Interviewer: A tyrosine on one of the target's strands lies at the heart of this site, with charged residues and a helix nearby. The target is a peptidase C39-like domain-containing protein from Verrucomicrobiota: MTNDPLTPSQADRKRTLRLALLCIAFTICGSLGYHFYDHWQTRKRAEAEWSRLGPLEPSGGSFQRPRLELDVPLFRQADDRWRNDKLGNTPATLGAEGCAVASAAMVLASYGIDTDPGRLNKLVTDANGYEGQGWLDWDKAAEVTGNIARKVYEDDPSYKLIDQNLARKNPVIVRLRTESGITHFVVIAGKDGLDYLTRDPGAGAAKGLYPLKEFGSKIEKLRFYEKVK

The binder is a nanobody, starting as: QVQLQESGGGLVQAGGSLRLSCAASRSNVTIYKMNWYRQPPGMQRELVATIRSSGSIKYADSVKGRFTISRDRARNTVYLQMNSLKPEDTGVYYCNARGVRVETLRSEDYWGQGTQVTVSS

Folding the sequences together gives this model.
């Protein structure tokens, strides 16, 4: 009844088990190799995206924990003290179109400069620091406040540049665009996880420090200063 | 420190073509813009072409349609393809890079040594 030597059927089953185990081993090795390759490729793509200069999603870059909040004052461009002031020699008002000078004032004030959007706008206006239809000369804004700050950058953003500034506790100014195509400037003043946190001098001022993704725009351009004094 | 090395200059007859190359060394500088300038004999250096890291390109009016700037990211090299060359294109061609140094977040400006381009009639 018992077959101590293997019968032909038992030998076939033992060979089938060996073949099945070899197939399982090949499958496991292939799966591990694919997972390692996939991990390596994913990391390489993430590093390339972190360094890439160009339009950015409003969340990304390095993962930030704990929540980072920079001490940047909030100035509303529509504050009654300055909302009706003209931008240079243009019909544009600070309240309607002054997001750039208000954002500059917030960064400069964060450096300890005693200024606000109204006073900065007057200084920039008197120094002919507006171009075209009221486009702020970002160098002029630093110059008229005593060269305590210097413009370092005014070009395409990268997560690397933004994250490196935040790591140094340095706020940055970014250009956004509404769905209607109107440009808007805000200050990135923090990060939580992948979410950049912004001080918005426009309608978003009522939100305080809020996730930039709630504005619903890519980051188109980047400006940042350094404090030199 | 970014080091820029130009190559590909030389003597060519009017209507001919040259391809200039600018190889950039690896560094801790985030290069966001690469330019080609030229200095004609007895004249000031002038911008010829710009390529931003985003891929945005601009040309001087005098070279539009004849010159093409391009980049090979893998070789960290920028090219200037110059077609339909004229005697007025004669000069020293300089590669220029603008970047931000990661350690200081300071803007920096780098120049190559230049390569001579001579276009004979």
């Amino acid at each position: 009844m018992t077959n101590d030597p293997l019968t032909p059927s038992q030998a076939d089953r033992k060979r089938t088990l060996r073949l099945a185990l070899l197939c399982i081993a090949f499958t496991i090795c292939g799966s591990l190799g694919y997972h390692f390759y996939d991990h390596w490729q994913t990391r390489k793509r993430a590093e390339a995206e972190w360094s890439r200069l160009g339009p950015l999603e409003p969340s990304g870059g390095s993962f930030q924990r704990p929540r980072l909040e920079l001490d940047v004052p909030l100035f509303r461009q529509a504050d009654d003290r300055w909302r009706n002031d003209k931008l240079g020699n243009t019909p544009a008002t600070l309240g309607a179109e002054g997001c750039a000078v208000a954002s500059a004032a917030m960064v400069l004030a964060s450096y300890g400069i005693d200024t606000d959007p109204g006073r900065l706008n007057k200084l920039v206006t008197d120094a002919n620091g507006y171009e075209g239809q009221g486009w702020l000369d970002w160098d002029k804004a630093a110059e008229v406040t005593g060269n305590i700050a210097r413009k370092v950058y005014e070009d395409d953003p990268s997560y690397k540049l933004i994250d490196q500034n935040l790591a140094r506790k340095n706020p940055v100014i970014v250009r956004l665009r509404t769905e209607s195509g109107i440009t808007h400037f805000v200050v990135i003043a923090g990060k939580d996880g992948l979410d950049y946190l912004t001080r918005d001098p426009g309608a978003g001022a009522a939100k305080g420090l809020y996730p930039l993704k709630e504005f619903g725009s890519k980051i188109e351009k980047l400006r940042f200063y350094e404090k030199v004094k | 420190q970014v080091q820029l090395q130009e190559s590909g200059g030389g003597l060519v007859q009017a209507g001919g073509s040259l391809r200039l190359s600018c190889a950039a060394s690896r560094s801790n500088v985030t290069i966001y813009k690469m330019n080609w300038y030229r200095q004609p004999p007895g004249m000031q250096r002038e911008l010829v072409a710009t390529i931003r890291s985003s891929g945005s390109i601009k040309y001087a009016d005098s070279v539009k349609g004849r010159f093409t700037i391009s980049r090979d990211r893998a070789r960290n090299t920028v090219y200037l393809q110059m077609n339909s060359l004229k005697p007025e294109d004669t000069g020293v061609y300089y590669c220029n890079a603008r970047g931000v140094r990661v350690e200081t977040l300071r803007s920096e400006d780098y120049w190559g040594q230049g390569t001579q381009v001579t276009v004979s009639s």

How should we read the trials?

Designer: Every structure and binding effect here is computed, not measured. Numbering runs sequentially along each chain, without an antibody scheme. Mutations are always in the nanobody, and residues numbered 131 or higher are the target's.

Interviewer: First come Y32R and V100R. Tyr32 in CDR1 rests on Tyr153 and Asp155, and Val100 in CDR3 on Tyr153, Leu161 and Phe224. Would these compromise the hold?

Designer: Yes, severely, the prediction says. No reliable pose emerges. That greasy patch probably accommodates charge poorly.

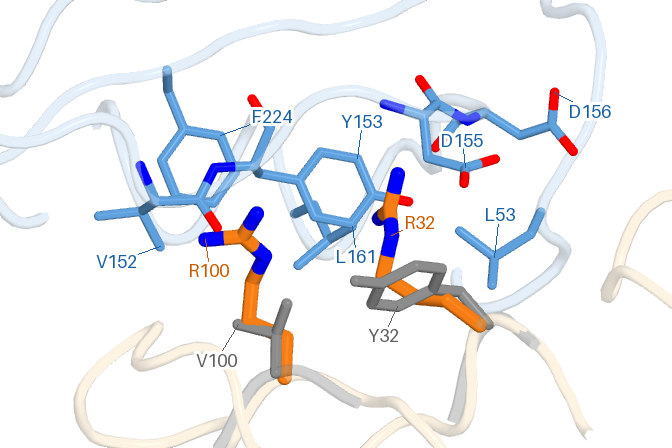
V100R and Y32R overlaid on the earlier pose near Tyr153 and Phe224, with old side chains gray, new ones orange and target residues blue. Here and below, any dashes link polar atoms that lie close in one sampled model; the discussion ignores those that don't recur across predictions.

Interviewer: Next are I31L and Y32F. Ile31 grazes the target's Leu53, while Tyr32 meets Tyr153 and Asp155. Beneficial, detrimental or neutral?

Designer: Strongly detrimental in the model, and the placement is uncertain. Tyrosine's hydroxyl may matter, but so may isoleucine's shape.

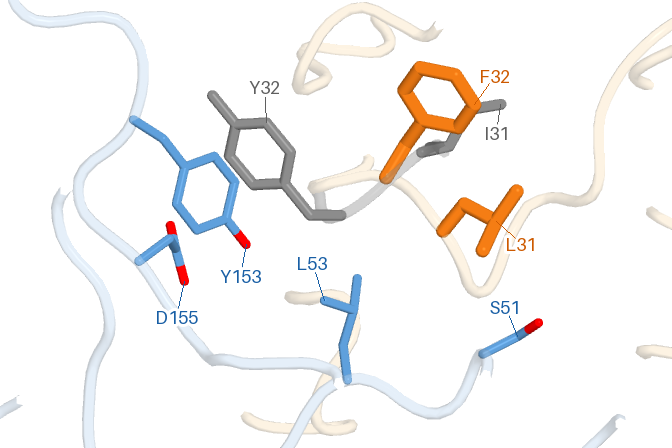
Y32F and I31L overlaid on the earlier pose near target Leu53, Tyr153 and Asp155.

Interviewer: Take S53F and L105D. Ser53 in CDR2 touches the target's Leu53, and Leu105 in CDR3 lies against helix residues Gln164, Asn165 and Arg168. True or false: binding weakens?

Designer: True, predicted binding is far poorer, with no dependable pose. Even polar helix residues have carbon stems, which may suit leucine better than aspartate.

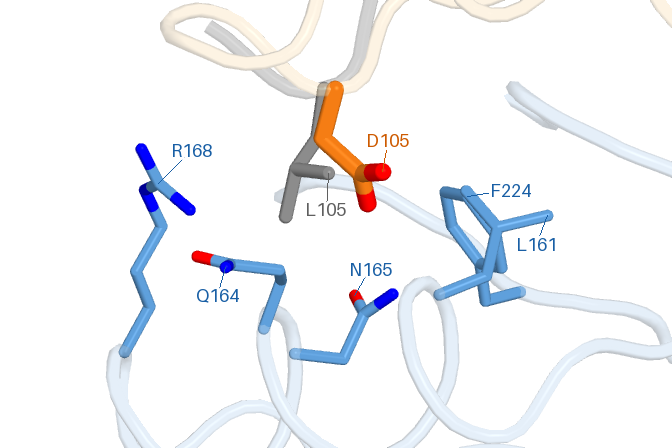
L105D overlaid on the earlier pose beside Gln164, Asn165 and Arg168.

Interviewer: Would V100I and V102E loosen the grip? Val100 sits on the Tyr153 patch, and Val102 against Lys160.

Designer: Unlikely; the modelled grip tightens. Glu102 adds a salt bridge to Lys160, the probable gain, while Ile100 keeps Tyr153 and Leu161 but loses Phe224. Both mutations carry forward in the best design so far.

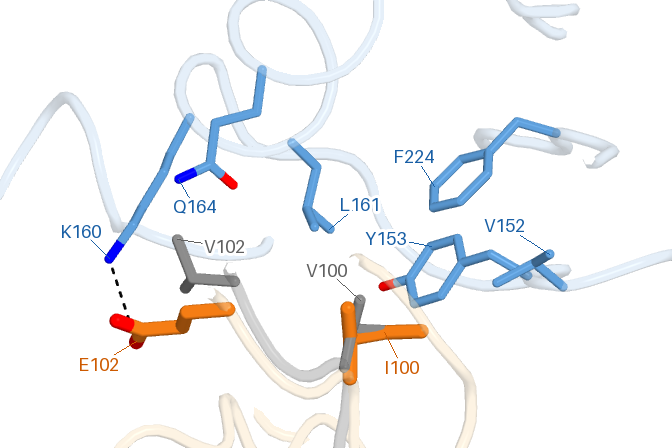
V100I and V102E near Tyr153, Lys160, Leu161 and Phe224.

Interviewer: How would you label E102Q with L105N, which replace the Lys160 partner and the leucine on the helix?

Designer: Heavily detrimental, as computed, with no convincing pose. Amides supply neither negative charge nor a greasy surface, and either loss could count.

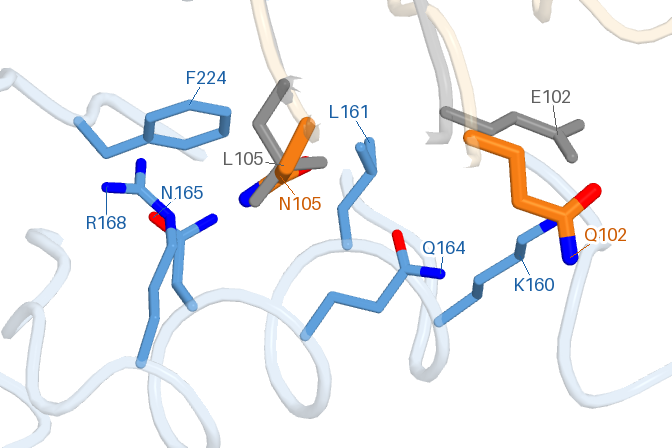
L105N and E102Q near Lys160, Gln164 and Arg168.

Interviewer: Now R52K and E102Y. Arg52 in CDR2 pairs with Asp155, and Glu102 with Lys160. Is it true that these bind less well?

Designer: Yes, much less well by prediction. Lys52 keeps its salt bridge, and Tyr102 spreads over Lys160, Leu161 and Gln164. That added packing may not repay the lost charge pair.

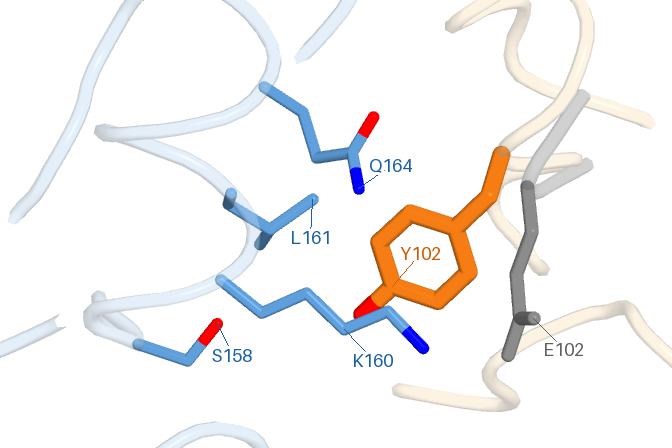
E102Y beside Lys160, Leu161 and Gln164.

Interviewer: Consider R52L and T104M. Arg52 bridges to Asp155, and Thr104 brushes Arg168. Does the hold suffer?

Designer: It is expected to suffer greatly, and the pose is unresolved. Leucine cannot form that salt bridge, though methionine may contribute too.

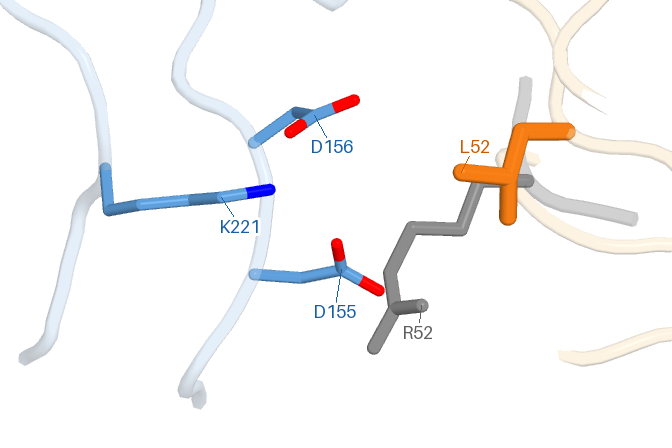
R52L near Asp155, Asp156 and Lys221.

Interviewer: Choose a label for Y32E and L105D, at the residues covering Tyr153 and the helix.

Designer: Very detrimental in the prediction, with no trustworthy placement. Both trade packing surface for acid, and Glu32 might also repel Asp155.

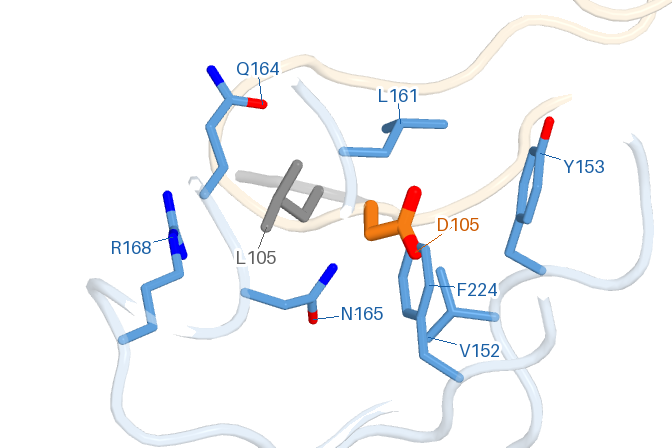
L105D overlaid on the earlier pose near Gln164, Asn165 and Arg168.

Interviewer: S53R and E102W change the residues touching the target's Leu53 and Lys160. True or false: they trail the best design so far?

Designer: True, by a wide computed margin, and without a settled pose. Tryptophan forfeits the salt bridge, and either bulky newcomer could crowd the interface.

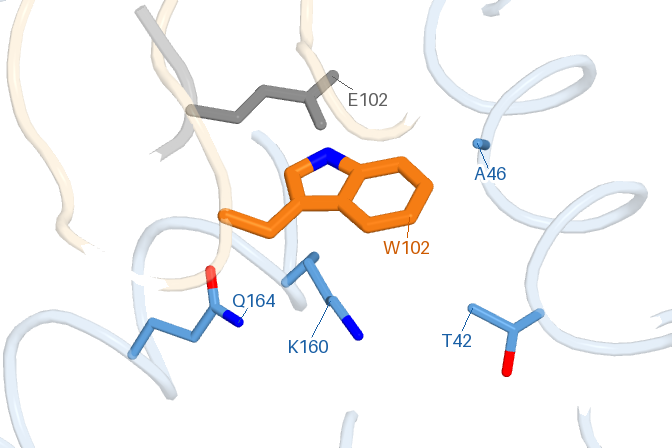
E102W with target Thr42, Ala46, Lys160 and Gln164.

Interviewer: Would E103I and L105F undermine the hold? Glu103 hydrogen-bonds to Arg168 through backbone, and Leu105 leans on that same helix.

Designer: Very much so, the model suggests, giving no firm pose. Isoleucine could in principle keep a backbone bond, so lost charge or the ring's bulk may be responsible.

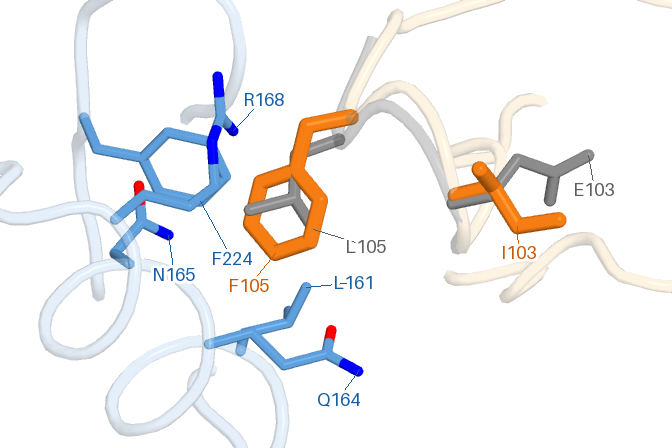
L105F and E103I near Gln164, Asn165 and Arg168.

Interviewer: What label fits I31L with L105F? Ile31 skims the target's Leu53, and Leu105 meets the helix.

Designer: Sharply detrimental as modelled, again without a reliable pose. Both stay hydrophobic, so shape may matter, but neither is tried alone.

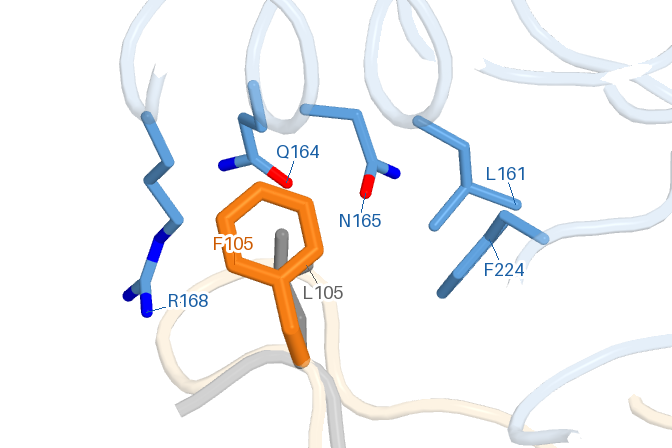
L105F overlaid on the earlier pose near Leu161, Gln164 and Arg168.

Interviewer: T30N alters a CDR1 threonine that only just reaches the target's Leu53. Is it true that binding drops?

Designer: True, and the predicted drop is large. Asn30 makes no lasting contact. Losing so faint a touch hardly explains this.

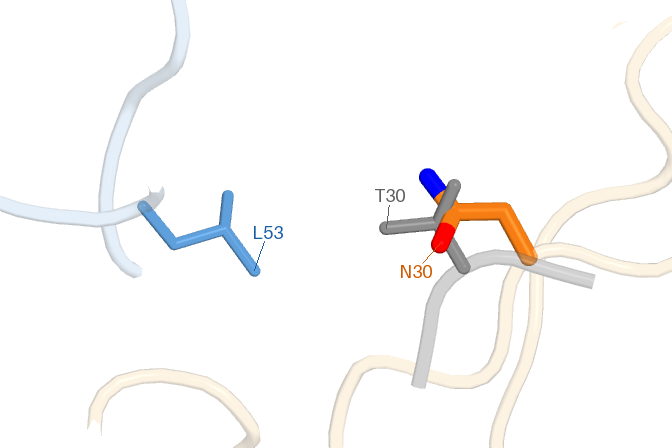
T30N near target Leu53.

Interviewer: Would Y32W and S53N weaken the hold? Tyr32 covers Tyr153 and Asp155, and Ser53 touches the target's Leu53.

Designer: Unlikely; it is predicted to strengthen, and both are kept. Trp32 lies on Tyr153 and Glu154 and hydrogen-bonds to Val152's backbone, while Asn53 makes a backbone hydrogen bond with Asp155. These bonds plausibly outweigh the costs: Arg52 loses its Asp155 salt bridge, Ser54 loses its bond to Asp156, and Lys33 and Arg52 approach the like-charged Lys151.

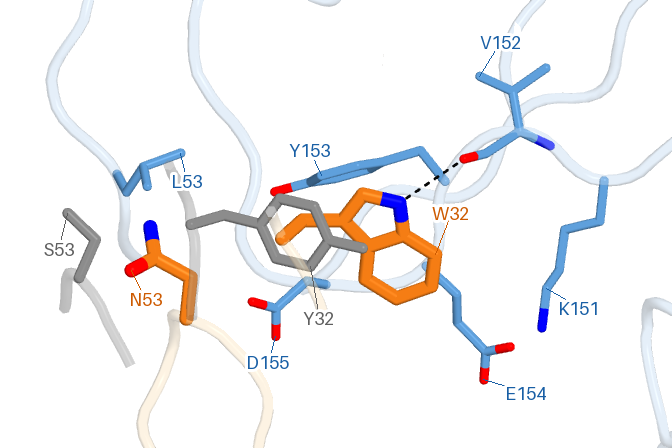
Y32W and S53N along Val152, Tyr153, Glu154 and Asp155.

Interviewer: Which label for I100V and E108S? Ile100 now rests on Val152 and Tyr153, and Glu108 has no stable contact.

Designer: Beneficial, by prediction, so both carry forward. Val100 regains Phe224, the nanobody's Arg106 settles against Glu226, and Ser108 makes no steady contact. Valine may fit better, or removing the acid may help indirectly.

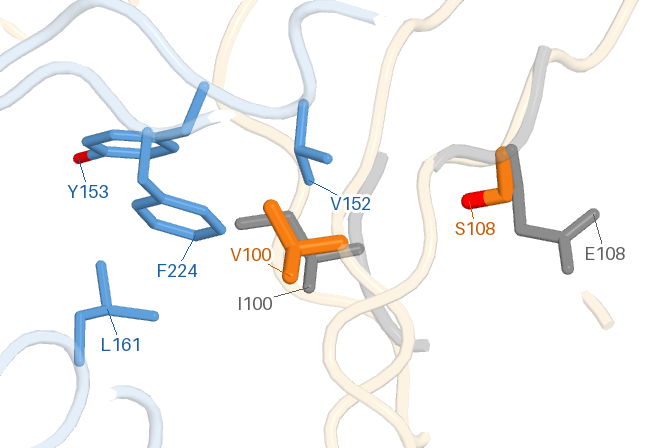
I100V and E108S, with Val152, Tyr153 and Phe224.

Interviewer: Then T30L, where Thr30 currently has no consistent target contact. True or false: it binds less well?

Designer: False; computed binding improves, and the mutation stays. Leu30 reaches Leu161, probably adding hydrophobic packing that threonine and asparagine cannot offer.

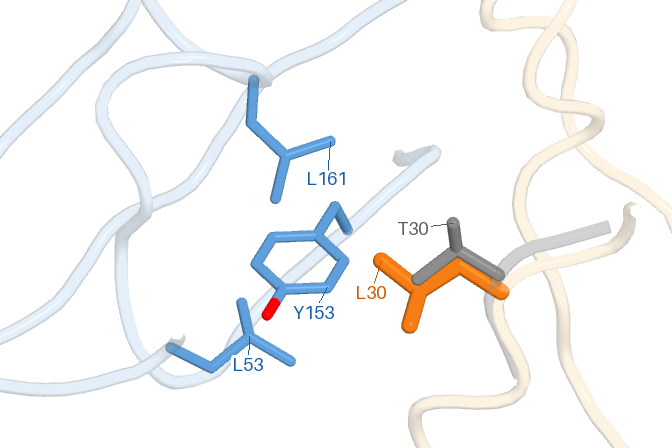
T30L near target Leu53, Tyr153 and Leu161.

Interviewer: Would S54N compromise the hold? Ser54 now hydrogen-bonds with Asp155, through backbone and side chain.

Designer: Yes, the modelled hold weakens. Asn54 keeps those bonds and packs against Asp155, and Leu30 gains Tyr153, but Arg52 loses its packing on Asp155. Perhaps the larger side chain displaces it.

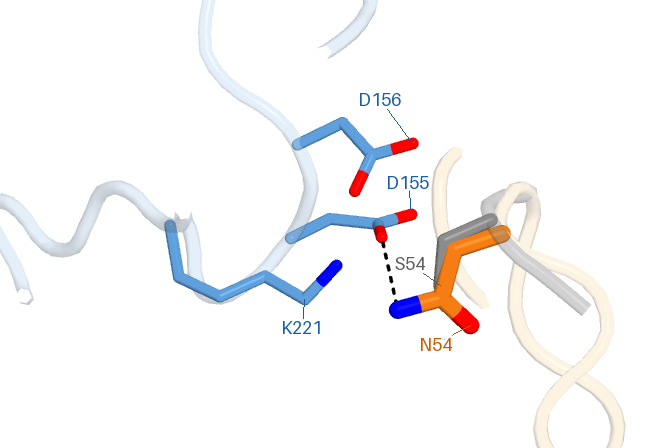
S54N near Asp155, Asp156 and Lys221.

Interviewer: Which design comes out best overall?

Designer: The one with T30L, Y32W, S53N, V102E and E108S. It is predicted to bind far better than the start, with a confidently modelled interface: QVQLQESGGGLVQAGGSLRLSCAASRSNVLIWKMNWYRQPPGMQRELVATIRNSGSIKYADSVKGRFTISRDRARNTVYLQMNSLKPEDTGVYYCNARGVREETLRSSDYWGQGTQVTVSS

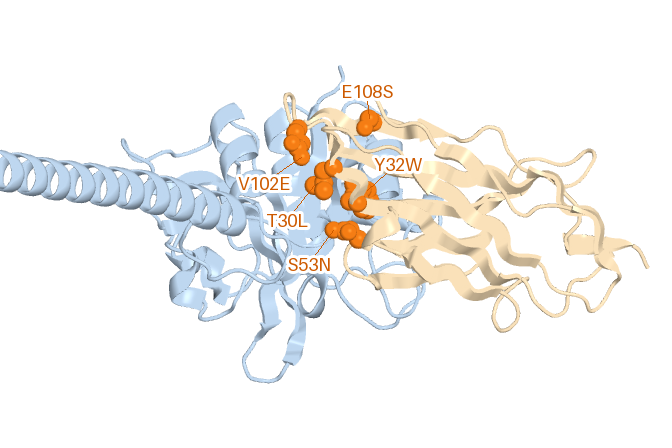
The final complex, with the target pale blue, the binder pale orange and changed side chains as orange spheres.

Interviewer: What does this target want from a binder?

Designer: The predictions favor hydrophobic cover around Tyr153 and Leu161: Trp32 along the strand, compact Val100 reaching Phe224, and Leu30 on Leu161, with Leu105 against the helix. Around that, they favor complementary charges, with Glu102 facing Lys160, Arg52 facing Glu154, Lys58 facing Glu131 and Arg106 facing Glu226. Asn53 and the small Ser54 bond with Asp155, and Glu103 with Arg168.

They disfavor asparagine at 30 or 54. They also argue against charge at 32 or 100, losing the acid at 102 and replacing Arg52 or Leu105, though those warnings rest on paired mutations and are less certain.